The target is the DUF2914 domain-containing protein from Gallaecimonas: MGLALPALAQDLQLARSLLCRDVVQREPAGIIEAEQLPAGVDKLVLFTEIKDGSGQKVHHRWYHNGELQADVALRIGADRWRTWSEKKVSPGQWRLEVLNDGGDLLYQRTLTLGPVESPSP

The starting binder is an antibody Fv, with VH and VL each numbered sequentially from its first residue: VH: QVQLQQPGTELVKPGASVKLSCKASGYTFTEYNMHWVKQRPGQGLEWIGHIYTNSGRTNYNEKFKRMATLTVDKSSSTAYMQLSSLTSEDSAVYYCARSSLLFPDTMAYWGQGTSVTVSS VL: EIQMTQTTSSLSASLGDRVTISCRASQDIDGYLNWYQQKPDGTVKLLIYYANILHSGVPSRFSGSGSGTDYSLTISNLEQEDIATYFCQQGYDNPLTFGGGTKLEIK

In silico complex, binder last:
Amino acid sequence: MGLALPALAQDLQLARSLLCRDVVQREPAGIIEAEQLPAGVDKLVLFTEIKDGSGQKVHHRWYHNGELQADVALRIGADRWRTWSEKKVSPGQWRLEVLNDGGDLLYQRTLTLGPVESPSP
Amino acid sequence: QVQLQQPGTELVKPGASVKLSCKASGYTFTEYNMHWVKQRPGQGLEWIGHIYTNSGRTNYNEKFKRMATLTVDKSSSTAYMQLSSLTSEDSAVYYCARSSLLFPDTMAYWGQGTSVTVSS
Amino acid sequence: EIQMTQTTSSLSASLGDRVTISCRASQDIDGYLNWYQQKPDGTVKLLIYYANILHSGVPSRFSGSGSGTDYSLTISNLEQEDIATYFCQQGYDNPLTFGGGTKLEIK
Repeated sequence: MGLALPALAQDLQLARSLLCRDVVQREPAGIIEAEQLPAGVDKLVLFTEIKDGSGQKVHHRWYHNGELQADVALRIGADRWRTWSEKKVSPGQWRLEVLNDGGDLLYQRTLTLGPVESPSP
Repeated sequence: QVQLQQPGTELVKPGASVKLSCKASGYTFTEYNMHWVKQRPGQGLEWIGHIYTNSGRTNYNEKFKRMATLTVDKSSSTAYMQLSSLTSEDSAVYYCARSSLLFPDTMAYWGQGTSVTVSS
Repeated sequence: EIQMTQTTSSLSASLGDRVTISCRASQDIDGYLNWYQQKPDGTVKLLIYYANILHSGVPSRFSGSGSGTDYSLTISNLEQEDIATYFCQQGYDNPLTFGGGTKLEIK
């Protein structure tokens, strides 16, 4: 999808966009605010709550060290909709993007997973 | 540390336009939205709109849509608001405010505000 | 458009007091409620977001509560630096709207 058609793509908005460890009963658990995570973290969840997007899609893009790892299209079923993607992760730089179906970037976040802990004899 | 730098005052004549700046530092400019808020003397706060700093797309309070225009310059990490066709009712302090990490509609860090005075 | 009401426009209290500031939304806002402090010099800071989460660097004597349409900000052990006007704001639906503010004074 190229640049979004203005009228249709512009109505979808984010109420929340965040990283977490898990989702429990449709709510994020273990919310992550840090830009640096320890190397032992092996799963991340990108949680989004969408408003005014019923019948549209939101896209979650996962980049590792600049390379696209996943582009997840998530359907929106109501005026307020919780949806998320999850990914097994390895150390490095991660960039997460949230886009509307027209390709407009609504959110991005970069974080570093690792490097490993200080050498410990 | 997050800083949003705004000029302190602007004096403009009725019917003129003004372009207010908000220079950001201490964070990755394109990872957060920028909001603009109006406060008339002794009054409450009114949301004008916000801009997605990564794409330049905007959402406006309909009340301000005909007189406010939000833009960004990524290379200087600066957000702008142009106010046009000013009247005395537009005399106010205008704040820029950066979104929070998790909630795009939470205004986590605020500039000091620019006091705009419209008088002949 | 969602109306936000702070019925108390001004409040006087003593140092060390516990004060509670109320905010009511015209419809359910599902916890999308923020609290801001505006000092007399015009400086604005976020205190509480998503009804009850303390923003980084805010003293723990500030707390938020509520759900649905009714929300509160509580300041425990009131200090001189807490002289300010406090605004609630809903982040549920556009246009974003603020309460009228509650001015806190120390007697």

Structures and binding effects alike come from computer modelling; none of them has been measured.

Q: What happens when VH Y52, in CDR-H2, becomes valine (Y52→V)?

A: The change is predicted to be beneficial, so V52 enters the template. Y52 packs against the target's L106, and the smaller V52 still does. Nearby, VH N54 gains an H-bond to the target's Q108, and the side chain of VH S55 gains one to the backbone of L105. A likely reason is that a compact, greasy side chain is enough beside L106 and leaves its neighbors freer to make polar contacts.

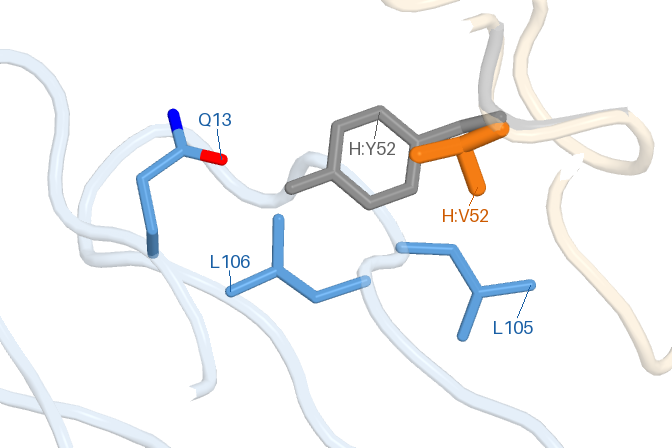
Close-up of VH Y52→V, with the old side chain gray, the new one orange and the target's Q13, L105 and L106 blue. Only one of the repeated predictions is pictured each time, with dashes for its possible hydrogen bonds; the text goes by what most predictions agree on, which may be fewer bonds.

Q: How does the template respond to VH S55→D in CDR-H2 together with VL Y50→I in CDR-L2?

A: This variant is predicted to be strongly deleterious, and the template stays as it was. In the template, S55 uses its side chain to H-bond to the backbone of the target's L105, while Y50 only grazes R16. The model settles on no reliable placement for the variant, so its new contacts can't be read. One plausible problem is the negative charge that D55 brings close to the target's own acidic D104. The two changes came together, so the loss can't be divided between them.

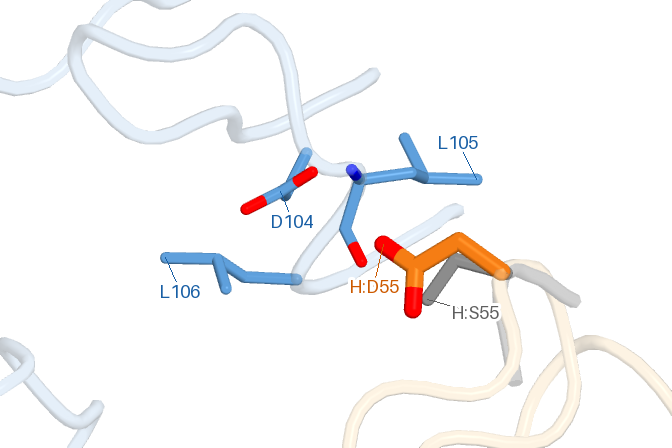
Close-up of VH S55→D, laid onto the earlier design's pose, with the target's D104, L105 and L106.

Q: And VH N59→T in CDR-H2, paired with VH P104→Y in CDR-H3?

A: The pair is expected to reduce affinity, and the template is kept. The contacts alone would not suggest this. P104 packs on the target's L14; Y104 packs on L14, S17 and Y107, and adds a backbone-to-backbone H-bond with A15. On the other side of the ledger, N59 H-bonds to Q13, whereas T59 only packs against it. VH E31 and N54 also lose H-bonds, to T110 and Q108. A bulkier side chain at 104 may shift the fit elsewhere, but that is only an inference, and neither change is tested alone here.

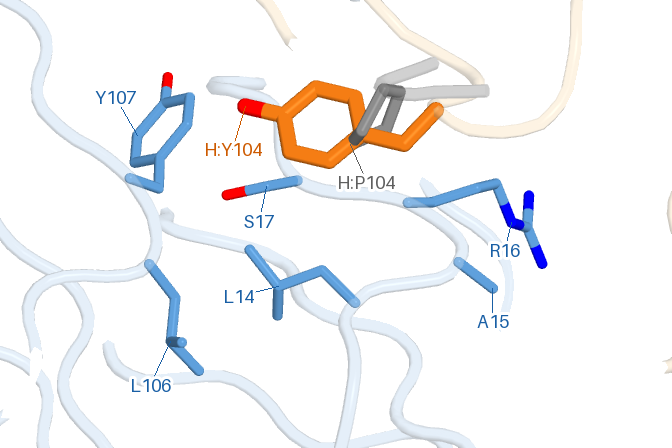
Close-up of VH P104→Y, with the target's L14, A15, R16, S17, L106 and Y107.

Q: What if a hydroxyl is added at one aromatic residue and removed at another, with VH F103→Y in CDR-H3 and VL Y49→F in the framework?

A: This variant is predicted to be deleterious, and the template does not change. F103 packs on the target's R16, and so does Y103. Y49 lies at the edge of the interface, lightly touching E33, and F49 loses even that steady contact. These differences are too small to explain the result, and the two changes are not separated.

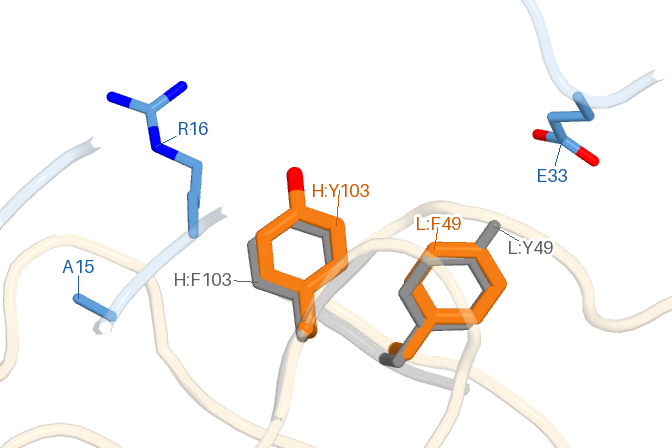
Close-up of VH F103→Y and VL Y49→F, with the target's A15, R16 and E33.

Q: What do VH L101→D in CDR-H3 and VL Y32→G in CDR-L1 do together?

A: They are expected to reduce affinity by a large margin, so neither is carried forward. L101 packs on the target's E33 and R109. Y32 packs on A15 and R16 and H-bonds to both R16 and E49. The model gives no dependable pose for the variant, but glycine has no side chain with which to replace any of the tyrosine's contacts, which is a likely part of the loss. How much D101 adds to it is unknown.

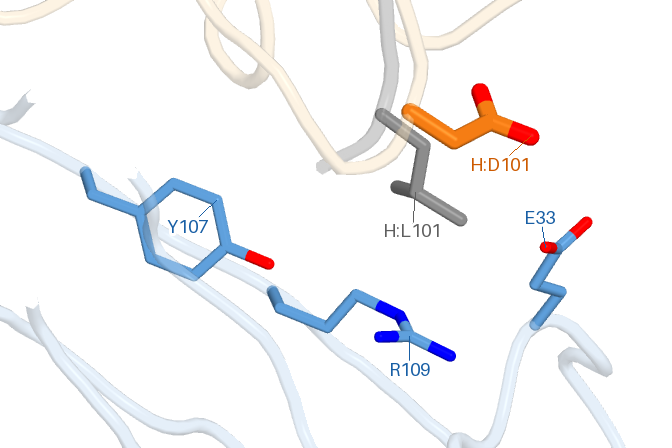
Close-up of VH L101→D, laid onto the earlier design's pose, with the target's E33, Y107 and R109.

Q: Staying in CDR-H3, how does VH L102→S with VH D105→P fare?

A: Poorly: the variant is predicted to be strongly deleterious, and the template stands. L102 shares a backbone-to-backbone H-bond with the target's S17 and packs on L18 and I31. D105 forms a salt bridge with K51. The variant's pose is too uncertain to show what survives. Proline carries no charge, so it cannot pair with K51, and that is a reasonable partial explanation. The share due to S102 stays open.

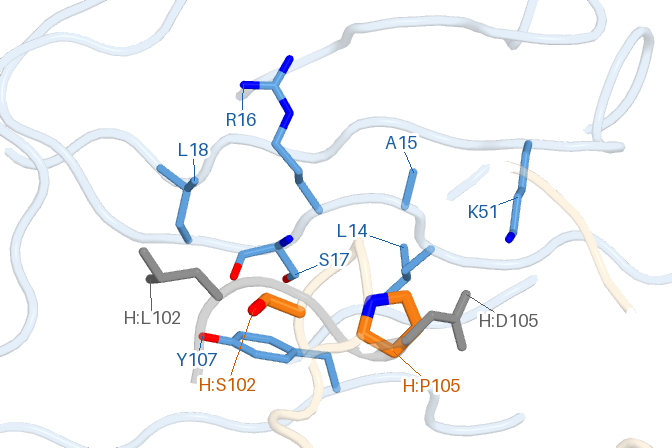
Close-up of VH L102→S and D105→P, laid onto the earlier design's pose, with the target's L14, A15, R16, S17, L18, K51 and Y107.

Q: Can the light chain accept VL Y32→F in CDR-L1 along with VL Y92→Q in CDR-L3?

A: The combination is expected to reduce affinity greatly, and the template keeps both tyrosines. Y32 packs on the target's A15 and R16 and H-bonds to R16 and E49. Y92 packs on R80, and its backbone H-bonds to K51 and R80. No trustworthy pose emerges for the variant. F32 keeps an aromatic ring but lacks the hydroxyl, so it can't make the tyrosine's side-chain H-bonds; Q92 gives up an aromatic ring beside R80. Either loss could matter, and this variant can't rank them.

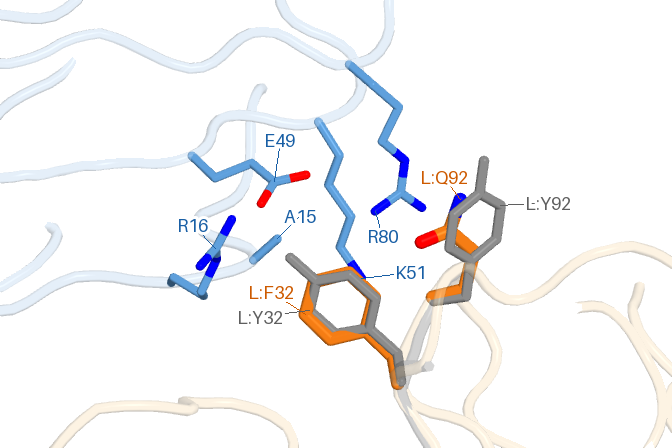
Close-up of VL Y32→F and Y92→Q, laid onto the earlier design's pose, with the target's A15, R16, E49, K51 and R80.

Q: What follows from VH E31→D in CDR-H1 and VH N54→H in CDR-H2?

A: A large predicted loss: the variant is deleterious, and the template is retained. E31 packs on the target's Q108 and R109, and its side chain H-bonds to T110 and to that residue's backbone. D31 H-bonds to Q108 and T110 but no longer reaches R109 or the T110 backbone. N54 packs on L105 and H-bonds to Q108; H54 packs on both without the H-bond. Aspartate's shorter side chain may account for some of the lost reach. Still, new H-bonds appear nearby, from VH T30 to Q108 and from VL Y49 to E33, so the contacts explain the size of the drop only in part.

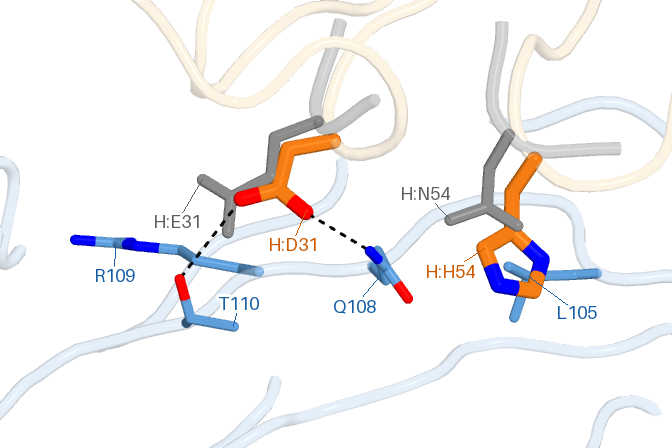
Close-up of VH E31→D and N54→H, with the target's L105, Q108, R109 and T110.

Q: Does the template tolerate VH N59→D in CDR-H2 with VH L102→A in CDR-H3?

A: It is not expected to: affinity is predicted to fall sharply, and both changes are dropped. D59 still H-bonds to the target's Q13, as N59 does. A102 keeps the backbone H-bond with S17 and the packing on L18, but loses L102's contact with I31. Alanine is simply smaller, which fits the lost contact. That modest change doesn't clearly account for so large an effect, and the two changes are not told apart.

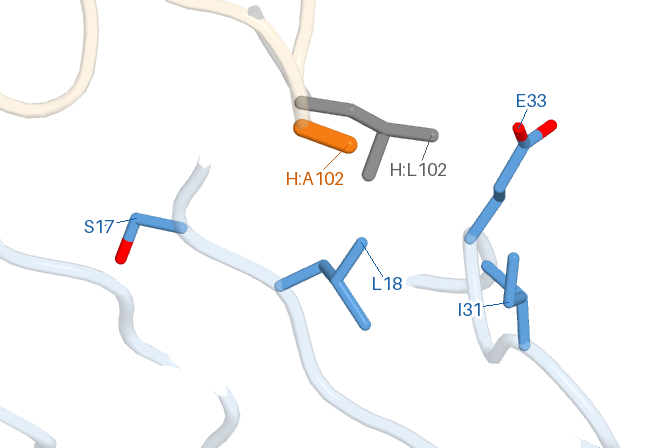
Close-up of VH L102→A, with the target's S17, L18, I31 and E33.

Q: What is the effect of two serines in CDR-L3, VL G91→S and VL N94→S?

A: This variant is predicted to be beneficial, and the template now carries S91 and S94 along with V52. Little in the contacts explains the gain. G91 sits at the fringe near the target's K51, and S91 stays there. N94 lightly touches Q13 and K51, while S94 has no lasting contact with the target. An H-bond from VH N59 to Q13 even disappears. Credit belongs to the pair, not to either serine.

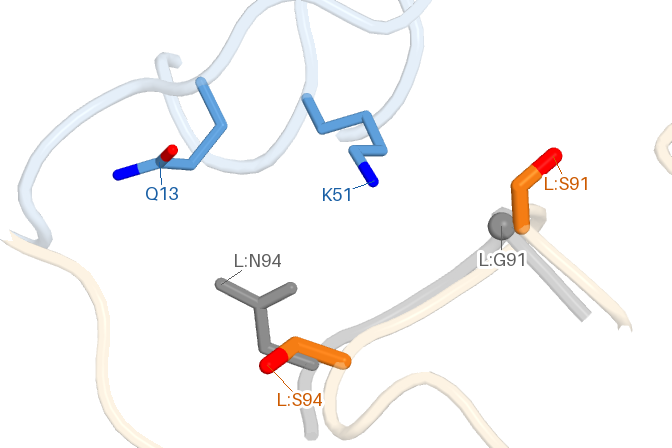
Close-up of VL N94→S and G91→S, with the target's Q13 and K51.

Q: How about VH S55→A in CDR-H2 with VH L102→P in CDR-H3?

A: The pair is predicted to be strongly deleterious, and the template is unchanged. S55 packs on the target's L105 and H-bonds to its backbone; A55 hardly meets it. P102 keeps the backbone H-bond with S17 and the packing on L18, but not L102's contacts with I31 and E33. Alanine has no polar group to replace the serine's H-bond, which may contribute. Packing by VH R57 on D11 and by N59 on Q13 is lost too, so the damage can't be pinned on one position.

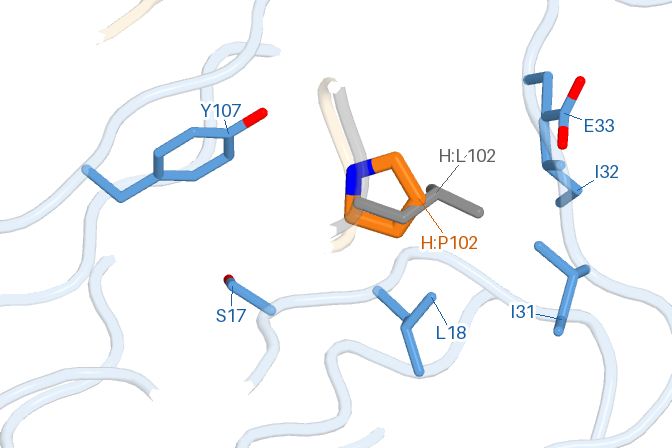
Close-up of VH L102→P, with the target's S17, L18, I31, I32, E33 and Y107.

Q: What do VH E31→Q in CDR-H1 and VL Y32→V in CDR-L1 bring?

A: They are expected to reduce affinity strongly, and the template is not altered. Q31 still packs on the target's R109 and H-bonds to the backbone of T110, but it loses E31's packing on Q108 and its other H-bond to T110. The change at 32 is more drastic. Y32 packs on A15, R16 and E49 and H-bonds to the last two, whereas V32 only brushes R80. Valine has neither an aromatic ring nor a hydroxyl, a probable reason for much of that lost contact, though the variant does not isolate its effect.

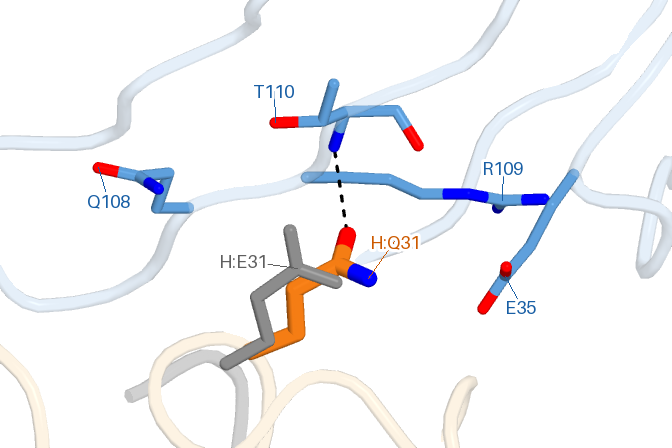
Close-up of VH E31→Q, with the target's E35, Q108, R109 and T110.

Q: Would larger aromatics help, with VH V52→Y in CDR-H2 and VH L101→F in CDR-H3?

A: No: this variant is predicted to be deleterious, by a wide margin, and the template keeps V52 and L101. On contacts alone it looks respectable. Y52 packs on the target's L105, L106 and Y107, where V52 meets only L106, and F101 packs on E33 and R109 just as L101 does. Yet R57 loses its packing on D11, and N59 its packing on Q13. Extra bulk may disturb these neighbors, but the contacts do not settle the matter.

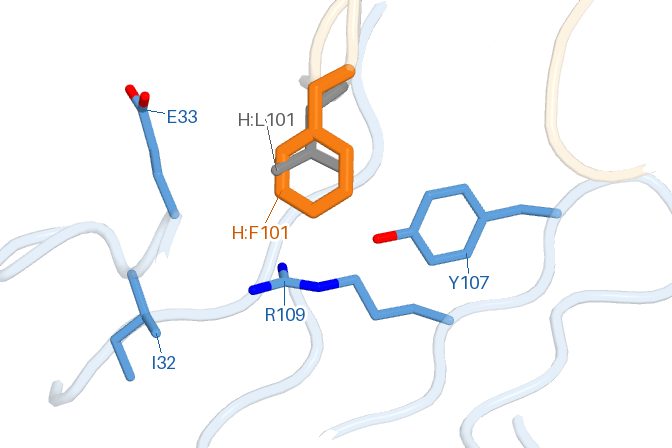
Close-up of VH L101→F, with the target's I32, E33, Y107 and R109.

Q: What does a single change, VL Y32→H in CDR-L1, reveal?

A: It is expected to reduce affinity by a large amount, and Y32 stays in the template. Here the effect belongs to one position. Y32's packing on the target's A15, R16 and E49 and its H-bonds to R16 and E49 give way to faint touches on A15 and E49. Histidine is also aromatic and polar, but it is smaller and lacks the phenol group, which likely explains why it can't stand in.

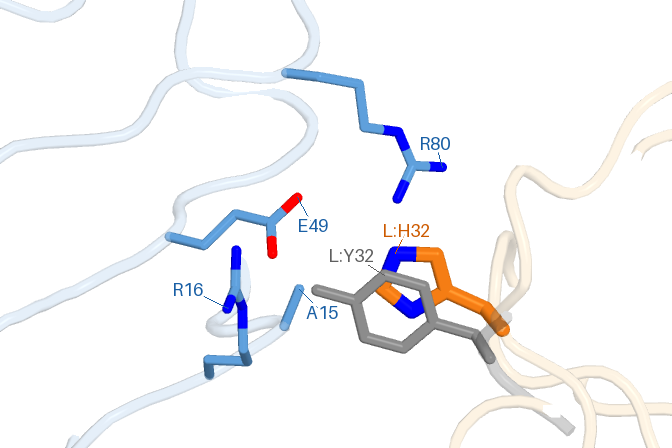
Close-up of VL Y32→H, with the target's A15, R16, E49 and R80.

Q: What if both leucines at the tip of CDR-H3 become charged, VH L101→R and VH L102→D?

A: The pair is predicted to be beneficial, and both changes join the template. L101 packs on the target's E33 and R109. R101 forms a salt bridge with E33, H-bonds to its backbone and packs on R109, despite the like charge there. D102 keeps the backbone H-bond with S17 and the packing on L18, and adds an H-bond to Y107, though it loses I31 and sits near the acidic E33. The opposite charges of R101 and E33 offer a natural reason for the gain. Some contacts vanish elsewhere, including V52's packing on L106, and the two changes are not tested apart.

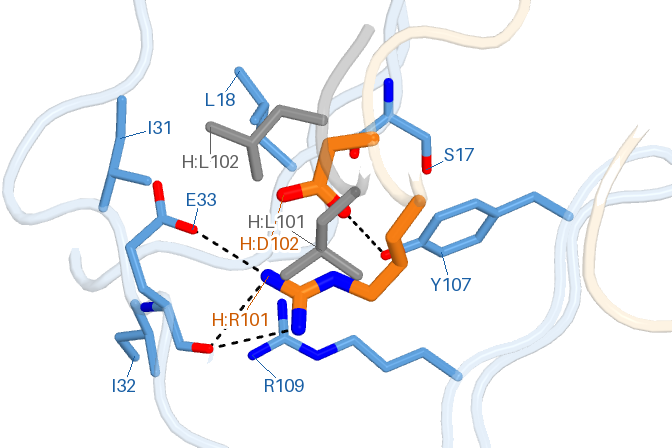
Close-up of VH L102→D and L101→R, with the target's S17, L18, I31, I32, E33, Y107 and R109.

Q: Which design comes out best overall?

A: It is the last template, with VH Y52→V/L101→R/L102→D and VL G91→S/N94→S. It is predicted to bind far better than the starting design.

The best design, VH and VL: VH: QVQLQQPGTELVKPGASVKLSCKASGYTFTEYNMHWVKQRPGQGLEWIGHIVTNSGRTNYNEKFKRMATLTVDKSSSTAYMQLSSLTSEDSAVYYCARSSRDFPDTMAYWGQGTSVTVSS VL: EIQMTQTTSSLSASLGDRVTISCRASQDIDGYLNWYQQKPDGTVKLLIYYANILHSGVPSRFSGSGSGTDYSLTISNLEQEDIATYFCQQSYDSPLTFGGGTKLEIK

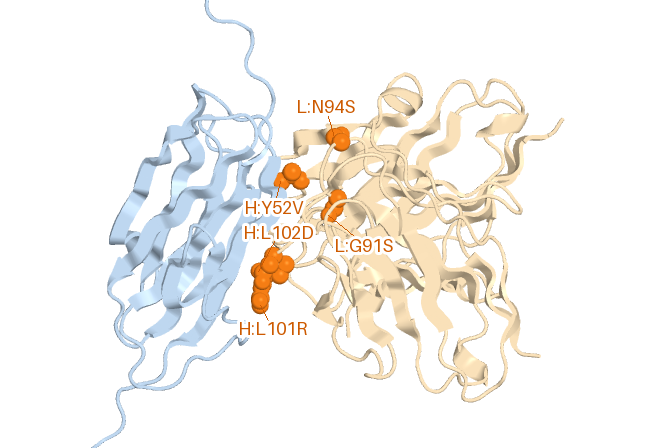
The whole final complex, with the target pale blue, the binder pale orange and the side chains that differ from the start as orange spheres.

Q: What, then, does this target want from a binder?

A: The predictions favor a tyrosine at VL 32 most clearly. Glycine, phenylalanine, valine and histidine all go with large losses, and histidine does so alone. The position calls for an aromatic ring with a hydroxyl, set among A15, R16 and E49. VL Y92 is worth keeping beside R80, although its only replacement came with a change at 32.

In CDR-H3, the predictions favor a positive side chain at VH 101, facing E33, with aspartate at 102 beside S17 and Y107. That advice holds for the pair: aspartate at 101, and serine, alanine or proline at 102, appear only in losing combinations. Keeping F103 against R16, P104 against L14 and an acidic D105 opposite K51 is also sensible, though each was changed only alongside another residue.

In CDR-H2, a small, greasy V52 is preferred to tyrosine, and S55 is best left alone, since both aspartate and alanine there accompany large losses. R57, never varied, pairs with the acidic D11 and D104. E31 in CDR-H1 also looks worth keeping, with the same doubt about its partners.

What to avoid is bulk added for the sake of more contacts, negative charge at 101 near E33, and the loss of Y32's hydroxyl. A longer list of contacts does not by itself mean stronger predicted binding.